# Tuning an antibody Fv against a YraN family protein

The starting Fv sits on a YraN family protein from Anaerotignum, with its heavy-chain CDR3 against a hydrophobic patch and charged contacts on either side. All structures and binding effects here are computational predictions, not measurements.

Target: MKNLRPQEGDTTTDKGGRGETLAAKQMQKMGYEILERNFHALRGEIDIIAKKENTIVFTEVKYRKNETMGTPAEAVDSRKQQNIIRAAKAYIAQECLMEMGYDFRFDVAEVLTSEEKTYFRYTEDAFRLSE

Starting Fv: VH: QVQLQESGAELVRPGASVKLSCKASGYTYTISSMNWVKQRPGQGLEWIGNIDTRDDKINYNQKFKDKATLTVDKSSNTAYIQLSSPTSEDSAVYYCTRTIFFFYYWGQGTTLTVSA VL: DIQLTQSPALMSASPGEKVTMTCSASSSVLDVYWYQQKPRSSPKPWIYLTLFLASGVPARFSGSGSGTSYSLTISSMEAEDAATYYCQQDESGLYTFGGGTKLELK

Predicted structure:
């Protein structure tokens, strides 16, 4: 789990565009190439689709107000997981990725805010197809 | 490319335990399970179960939970299916298949014959 | 357990004929997958997510359906299309296959 770095002055209001933009920038610093944002398919949505080495990741971005790095990670509920998985299957089909030998992974990026500071927490392999 | 090489054909007596193998090559990782599928002569496909190659979590078709034992040896990238107390009903081709979201990569199949 | 029923179990078609086979689920599913199998060969991925053709599958094949009713269609039969076709569902990570439709060249 990568430790967040505080960012002053803009910690309390972000949802959607700002938080996803922050997450995307942090993922780029972690070595991810951003492939797509806000992908919709089959009644599901994926906030960020990215690639690092031979792995394509499908990342859900969450906002957690008044929380710090000591707060336990929030699980993605089962119905949301299924919707993300189905949208990911559609992306793989649409982009013809089945043939290319990639690994696929489902991650969670959390934007945590506390006392005008913003923290970023990234959880790899947060859920799987059968869980 | 991912390739799945299964062990050779087996002929066993009723009740003699048997263990079939499936060696994977051509690296893919992370969101993948090794699945086993049974096909009796002239009949359709039955999913037996799968094993997650990272943490060894196993899901069984209820029909096979007392018949099959799935394991993996991560150092050799080889998955195994062990069949307990085989009967003539267990005579079939056993496929290993690996998927991210559907059964895309298939082994060539291993024929098991349980003699009368 | 979700049961998949394929119909017909056996059918024949002449070259150029339109072929349609069905897969019915005992309860609603989100996706159906199709496989082609020829004698003495492993199944081949054919159609996934109900609609998408696997790599190398000819454009004369299509899939359709939703809920409990799904179909595989060949717009114009060719000799190499003679095979057994299986449908499959993956609801909640539990997989079931249909009994298959054997398609023969007439």
């Amino acid at each position: 789990m990568k430790n967040l770095r505080p960012q002053e002055g803009d910690t309390t209001t972000d949802k959607g565009g700002r938080g996803e933009t922050l997450a995307a920038k942090q993922m780029q610093k972690m070595g991810y190439e951003i492939l797509e944002r806000n992908f919709h398919a089959l009644r599901g949505e994926i906030d960020i689709i990215a690639k690092k080495e031979n792995t394509i990741v499908f990342t859900e971005v969450k906002y957690r107000k008044n929380e710090t790095m000591g707060t336990p990670a929030e699980a993605v509920d089962s119905r949301k997981q299924q919707n993300i998985i189905r949208a990911a299957k559609a992306y793989i089909a649409q982009e013809c990725l089945m043939e290319m030998g990639y690994d696929f992974r489902f991650d969670v990026a959390e934007v945590l805010t506390s006392e005008e500071k913003t923290y970023f927490r990234y959880t790899e392999d947060a859920f799987r197809l059968s869980e | 490319q991912v390739q799945l090489q299964e062990s050779g054909a087996e002929l066993v007596r009723p009740g003699a335990s048997v263990k079939l193998s499936c060696k994977a090559s051509g690296y893919t990782y992370t969101i993948s399970s090794m699945n086993w599928v049974k096909q009796r002569p002239g009949q359709g496909l039955e999913w037996i179960g799968n094993i997650d190659t990272r943490d060894d979590k196993i899901n069984y078709n209820q029909k096979f939970k007392d018949k099959a034992t799935l394991t993996v040896d991560k150092s050799s990238n080889t998955a195994y299916i062990q069949l307990s107390s085989p009967t003539s009903e267990d005579s079939a081709v056993y496929y290993c298949t690996r998927t991210i979201f559907f059964f895309y990569y298939w082994g060539q199949g291993t024929t098991l014959t349980v003699s009368a | 357990d979700i049961q998949l029923t394929q119909s017909p179990a056996l059918m024949s078609a002449s070259p150029g004929e339109k072929v349609t086979m069905t897969c019915s689920a005992s309860s609603s599913v989100l996706d159906v997958y199709w496989y082609q199998q020829k004698p003495r060969s492993s199944p081949k991925p054919w159609i996934y997510l109900t609609l998408f053709l696997a790599s190398g599958v000819p454009a004369r094949f299509s899939g359709s359906g939703s809920g409990t009713s799904y179909s595989l269609t060949i717009s114009s039969m060719e000799a190499e299309d003679a095979a057994t076709y299986y449908c499959q569902q993956d609801e909640s990570g539990l997989y079931t296959f249909g009994g298959g439709t054997k398609l023969e060249l007439k």

Numbering is sequential along each chain, not an antibody scheme. Heavy-chain Ile100, Phe101, Phe102 and Tyr104 cover a target surface that includes Ile92, Met98, Phe104 and Leu129. On one flank, heavy-chain Asp52 and Asp55 pair with target Arg128. On the other, light-chain Asp31 and Asp90 pair with Arg86 and Lys89 of a target helix.

## The flanks: CDR-L2, CDR-H2 and CDR-L1

Light-chain F52H and A54I together are predicted to strengthen binding. Neither original residue keeps a target contact, whereas His52 rests on target Ala93 and Ile54 against target Glu99. The pose shifts, and the backbone of light-chain Ser55 gains a hydrogen bond to Glu99. Three links disappear: heavy-chain Tyr105 to target Met98, light-chain Asp31 to target Arg86, and light-chain Tyr33 to target Lys89. Closer engagement of CDR-L2 apparently outweighs them, though neither mutation can be credited alone. This variant becomes the current lead.

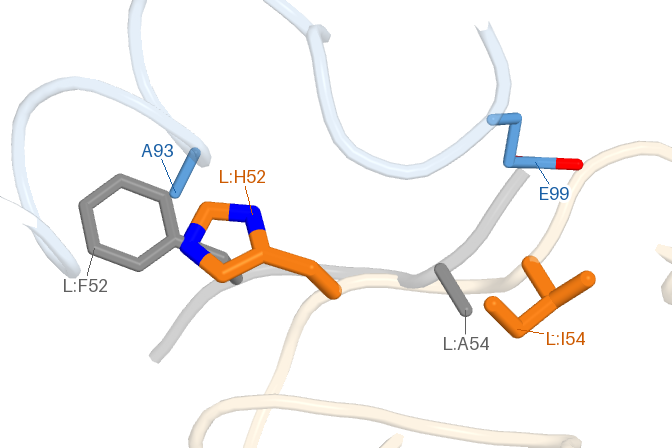
Light-chain F52H and A54I beside target Ala93 and Glu99, with old side chains gray, new ones orange and target residues blue. Dashes in these pictures mark polar contacts in a single prediction; the text goes by what most predictions agree on, which may be fewer bonds.

Heavy-chain R54E ranks lower than the current lead. Arg54 forms a salt bridge with target Asp125 while lying near the like charge of target Arg128. Glutamate might seem a good partner for that arginine, but it finds no lasting contact. Losing the Asp125 bridge is the likely cost, and Arg54 stays.

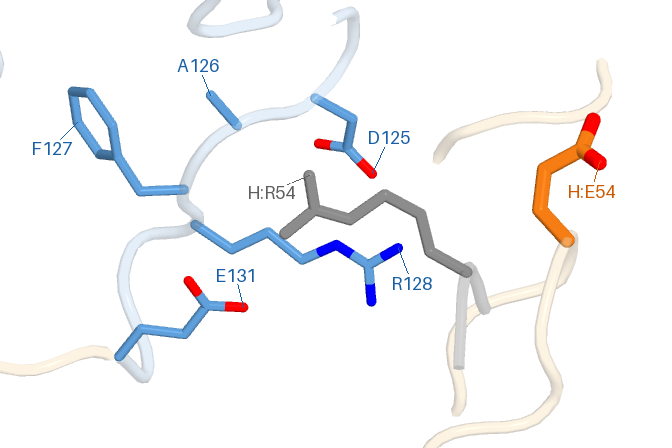
Heavy-chain R54E near target Asp125, Arg128 and Glu131.

Light-chain L30M leaves predicted binding essentially unchanged and is not kept. Both side chains lean on target Arg86, so trading one hydrophobe for another seems to offer this charged neighbor nothing new.

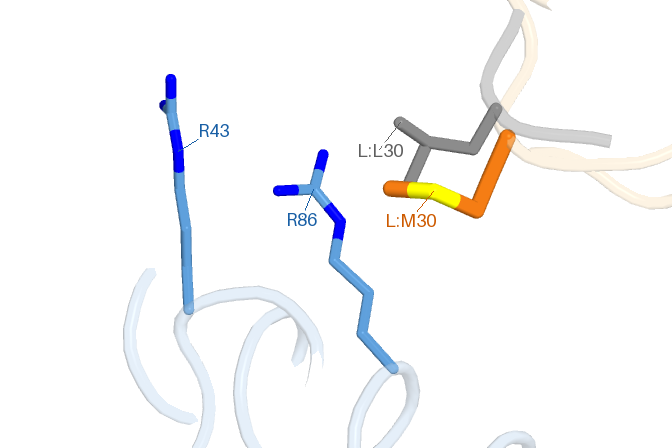
Light-chain L30M with target Arg43 and Arg86.

Combining heavy-chain R54P with light-chain D31S is predicted to weaken binding. Proline touches target Arg128 but cannot bridge to Asp125, and heavy-chain Asp52 exchanges its Arg128 salt bridge for a hydrogen bond to target Ser130. Light-chain position 31 has no stable contact before or after. The effects cannot be separated, but both rejected Arg54 variants share the loss of the Asp125 bridge.

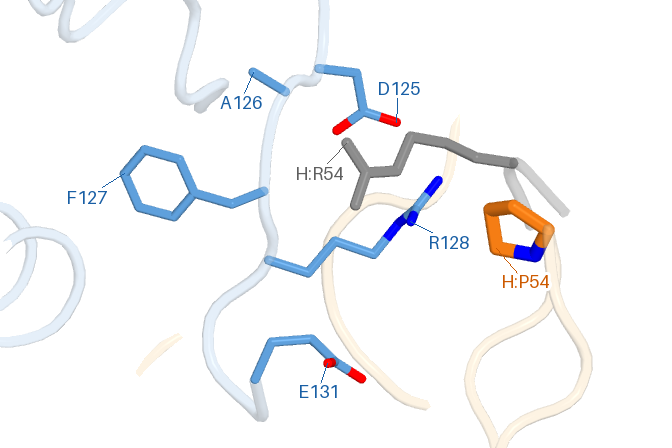
Heavy-chain R54P by the target stretch from Asp125 to Arg128.

## The central patch and its rim

With heavy-chain I100F, the design ranks about level with the current lead. Isoleucine touches target Phe104 and Leu129. The ring also reaches Ile92 and Phe106, and light-chain Tyr33 regains its hydrogen bond to target Lys89. The contacts do not explain why these additions bring no benefit. Ile100 remains.

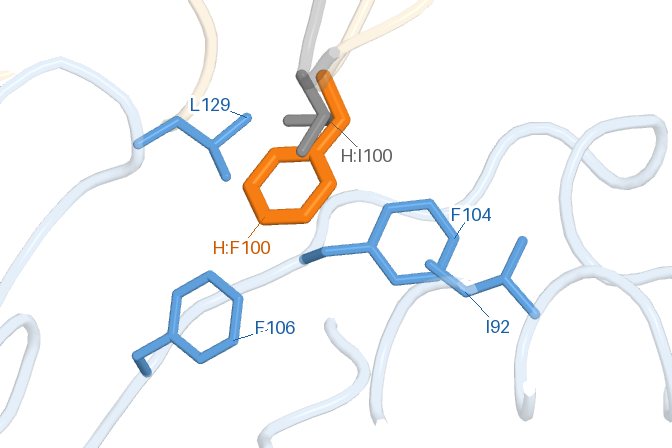
Heavy-chain I100F among target Ile92, Phe104, Phe106 and Leu129.

The variant carrying heavy-chain I31D and Y104S ranks lower. Ile31 only grazes target Asp103, while Tyr104 both lies against and hydrogen-bonds to target Glu99. Neither replacement holds a contact, and the pose moves. Removing the ring could be responsible, as could placing an acid near Asp103. Both mutations are dropped.

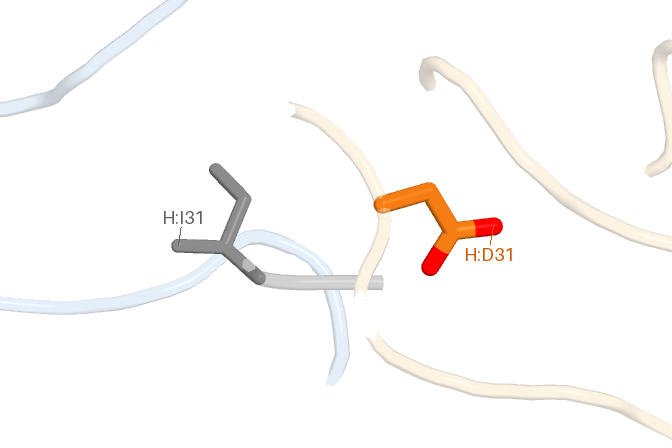
Heavy-chain I31D, with the old binder overlaid on the new pose and no target residue near enough to draw.

Light-chain Y48I with Y95W is predicted to weaken binding greatly. Tyr48, although a framework residue, lies across target Ala93 and Met98, while Tyr95 has no persistent target contact. The variant cannot be placed reliably on the target, so any explanation is tentative: isoleucine may fail to cover that surface, or tryptophan may crowd neighboring loops. Both tyrosines stay.

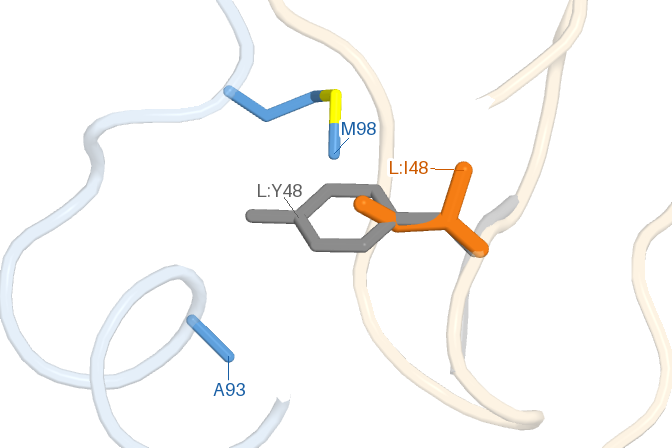
Light-chain Y48I, overlaid on the earlier pose beside target Ala93 and Met98.

## The outer loops: CDR-L1, CDR-H2 and CDR-H1

Light-chain L30D ranks higher and becomes the current lead. Where leucine simply rested against target Arg86, aspartate forms salt bridges with both Arg86 and Arg43. Light-chain Glu91 also picks up a hydrogen bond to target Gln82. Since methionine made no difference here, complementary charge is the probable advantage.

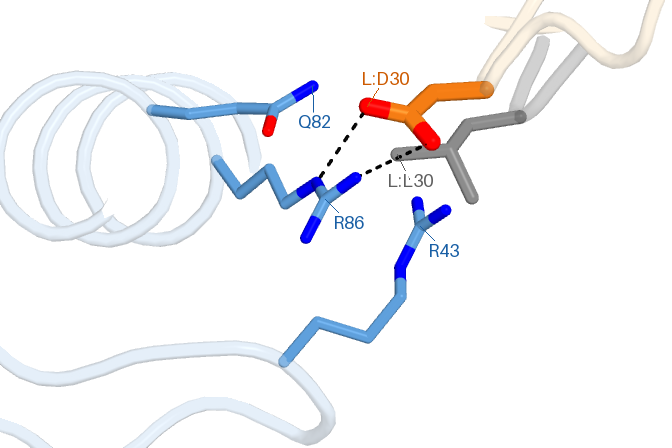
Light-chain L30D with target Arg43, Gln82 and Arg86.

Heavy-chain D55P has little effect on predicted binding and is not adopted. It removes a salt bridge to target Arg128 and adds no contact. Heavy-chain Asp52 pairs with the same arginine, which may make the second bridge dispensable.

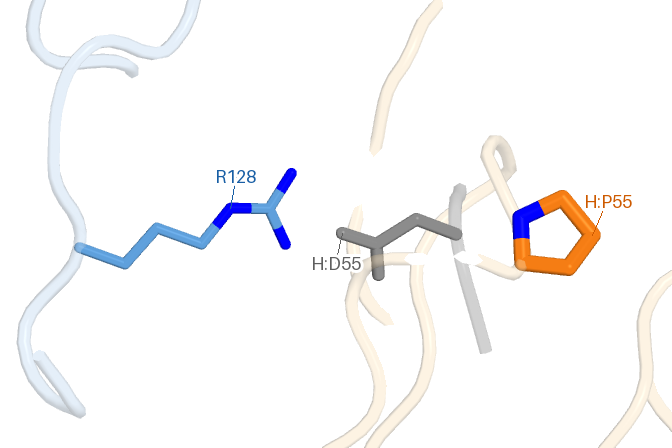
Heavy-chain D55P next to target Arg128.

The ranking holds steady with heavy-chain Y27D. Neither residue engages the target consistently, which fits a position outside the interface. The lead keeps Tyr27.

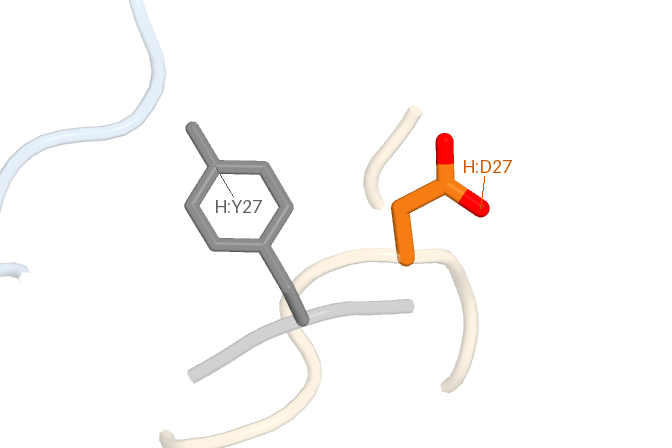
Heavy-chain Y27D, with the old binder superimposed on the new pose and no target residue within drawing range.

## The heavy-chain face: CDR-H3 and CDR-H2

Heavy-chain F101W plus F102W ranks far lower and is discarded. Position 101 still touches target Lys89, Ile92, Met98 and Leu129, and position 102 still touches Met98. Elsewhere, heavy-chain Tyr29 gains contact with target Asp103, heavy-chain Asp52 loses its packing against target Arg128, and light-chain Glu91 loses its bond to target Gln82. These small changes hardly explain so large a drop, though two bulkier rings may fit poorly.

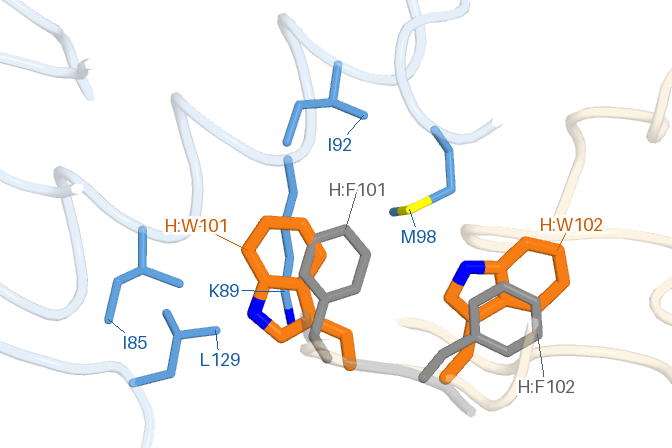
Heavy-chain F101W and F102W with target Ile85, Lys89, Ile92, Met98 and Leu129.

Heavy-chain F102L is predicted to bind about as well as the current lead. Leucine preserves the contact with target Met98, suggesting that aromaticity is unnecessary here. The light-chain Glu91 hydrogen bond again disappears, so its loss probably matters little. Phe102 is retained.

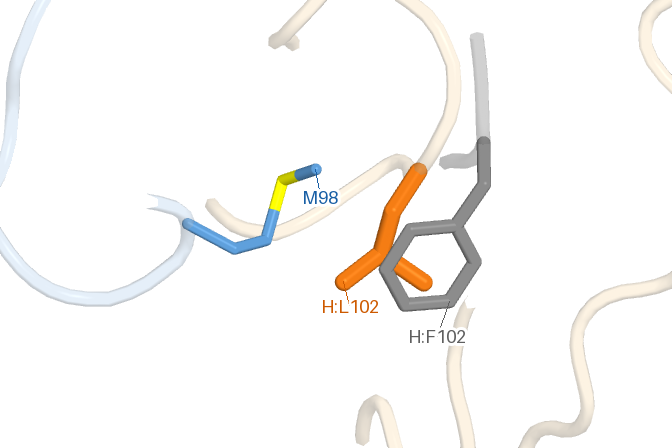
Heavy-chain F102L against target Met98.

Heavy-chain D52Y is predicted to strengthen binding, giving a new lead. Tyrosine gives up the salt bridge to target Arg128 but lies against both Arg128 and Ser130, while heavy-chain Asp55 still supplies a countercharge. Heavy-chain Tyr29 also gains packing against target Asn54 and Asp103, with a hydrogen bond to the former. The benefit may come from the broader ring surface, these CDR-H1 contacts, or both.

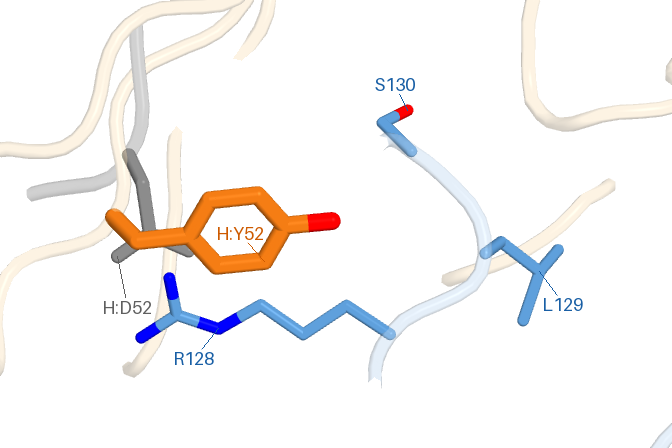
Heavy-chain D52Y alongside target Arg128, Leu129 and Ser130.

On its own, heavy-chain Y104S ranks lower. Serine loses the tyrosine's packing against target Met98 and Glu99 and its hydrogen bond to Glu99, presumably because it is too short. Heavy-chain Tyr29 also lets go of target Asn54, and a new bond from heavy-chain Tyr52 to the target Ser130 backbone does not compensate. Y104S may therefore have contributed to the earlier loss alongside I31D. Tyr104 stays.

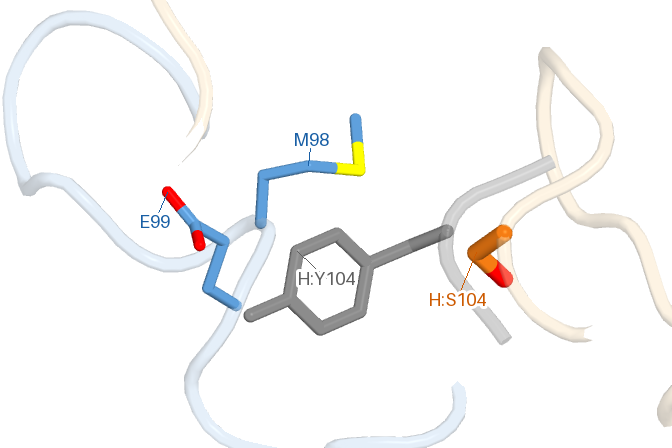
Heavy-chain Y104S with target Met98 and Glu99.

## The whole interface

The best design carries light-chain L30D, F52H and A54I with heavy-chain D52Y. It ranks far above the start, and its interface is predicted with confidence.

Final Fv: VH: QVQLQESGAELVRPGASVKLSCKASGYTYTISSMNWVKQRPGQGLEWIGNIYTRDDKINYNQKFKDKATLTVDKSSNTAYIQLSSPTSEDSAVYYCTRTIFFFYYWGQGTTLTVSA VL: DIQLTQSPALMSASPGEKVTMTCSASSSVDDVYWYQQKPRSSPKPWIYLTLHLISGVPARFSGSGSGTSYSLTISSMEAEDAATYYCQQDESGLYTFGGGTKLELK

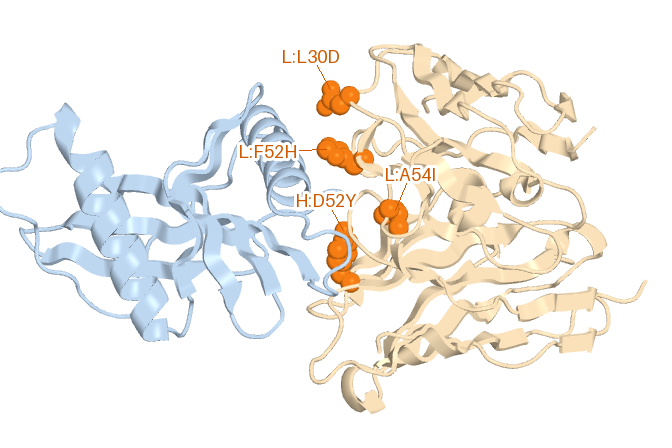
The final complex, with the target pale blue, the binder pale orange and mutated side chains as orange spheres.

The predictions favor a hydrophobic center at heavy-chain positions 100 to 102, covering target Ile92, Met98, Phe104 and Leu129. Phenylalanine at 100 or leucine at 102 is tolerated without gain. Around target Ala93, Met98 and Glu99, they favor heavy-chain Tyr104 and the light-chain His52 and Ile54 pair.

On the flanks, they favor an acid at light-chain 30 facing target Arg43 and Arg86, arginine at heavy-chain 54 facing target Asp125, and tyrosine at heavy-chain 52 against target Arg128 and Ser130. They argue against replacing heavy-chain Arg54 with glutamate, shrinking heavy-chain Tyr104 to serine, placing tryptophan at both heavy-chain 101 and 102, or combining light-chain Y48I with Y95W.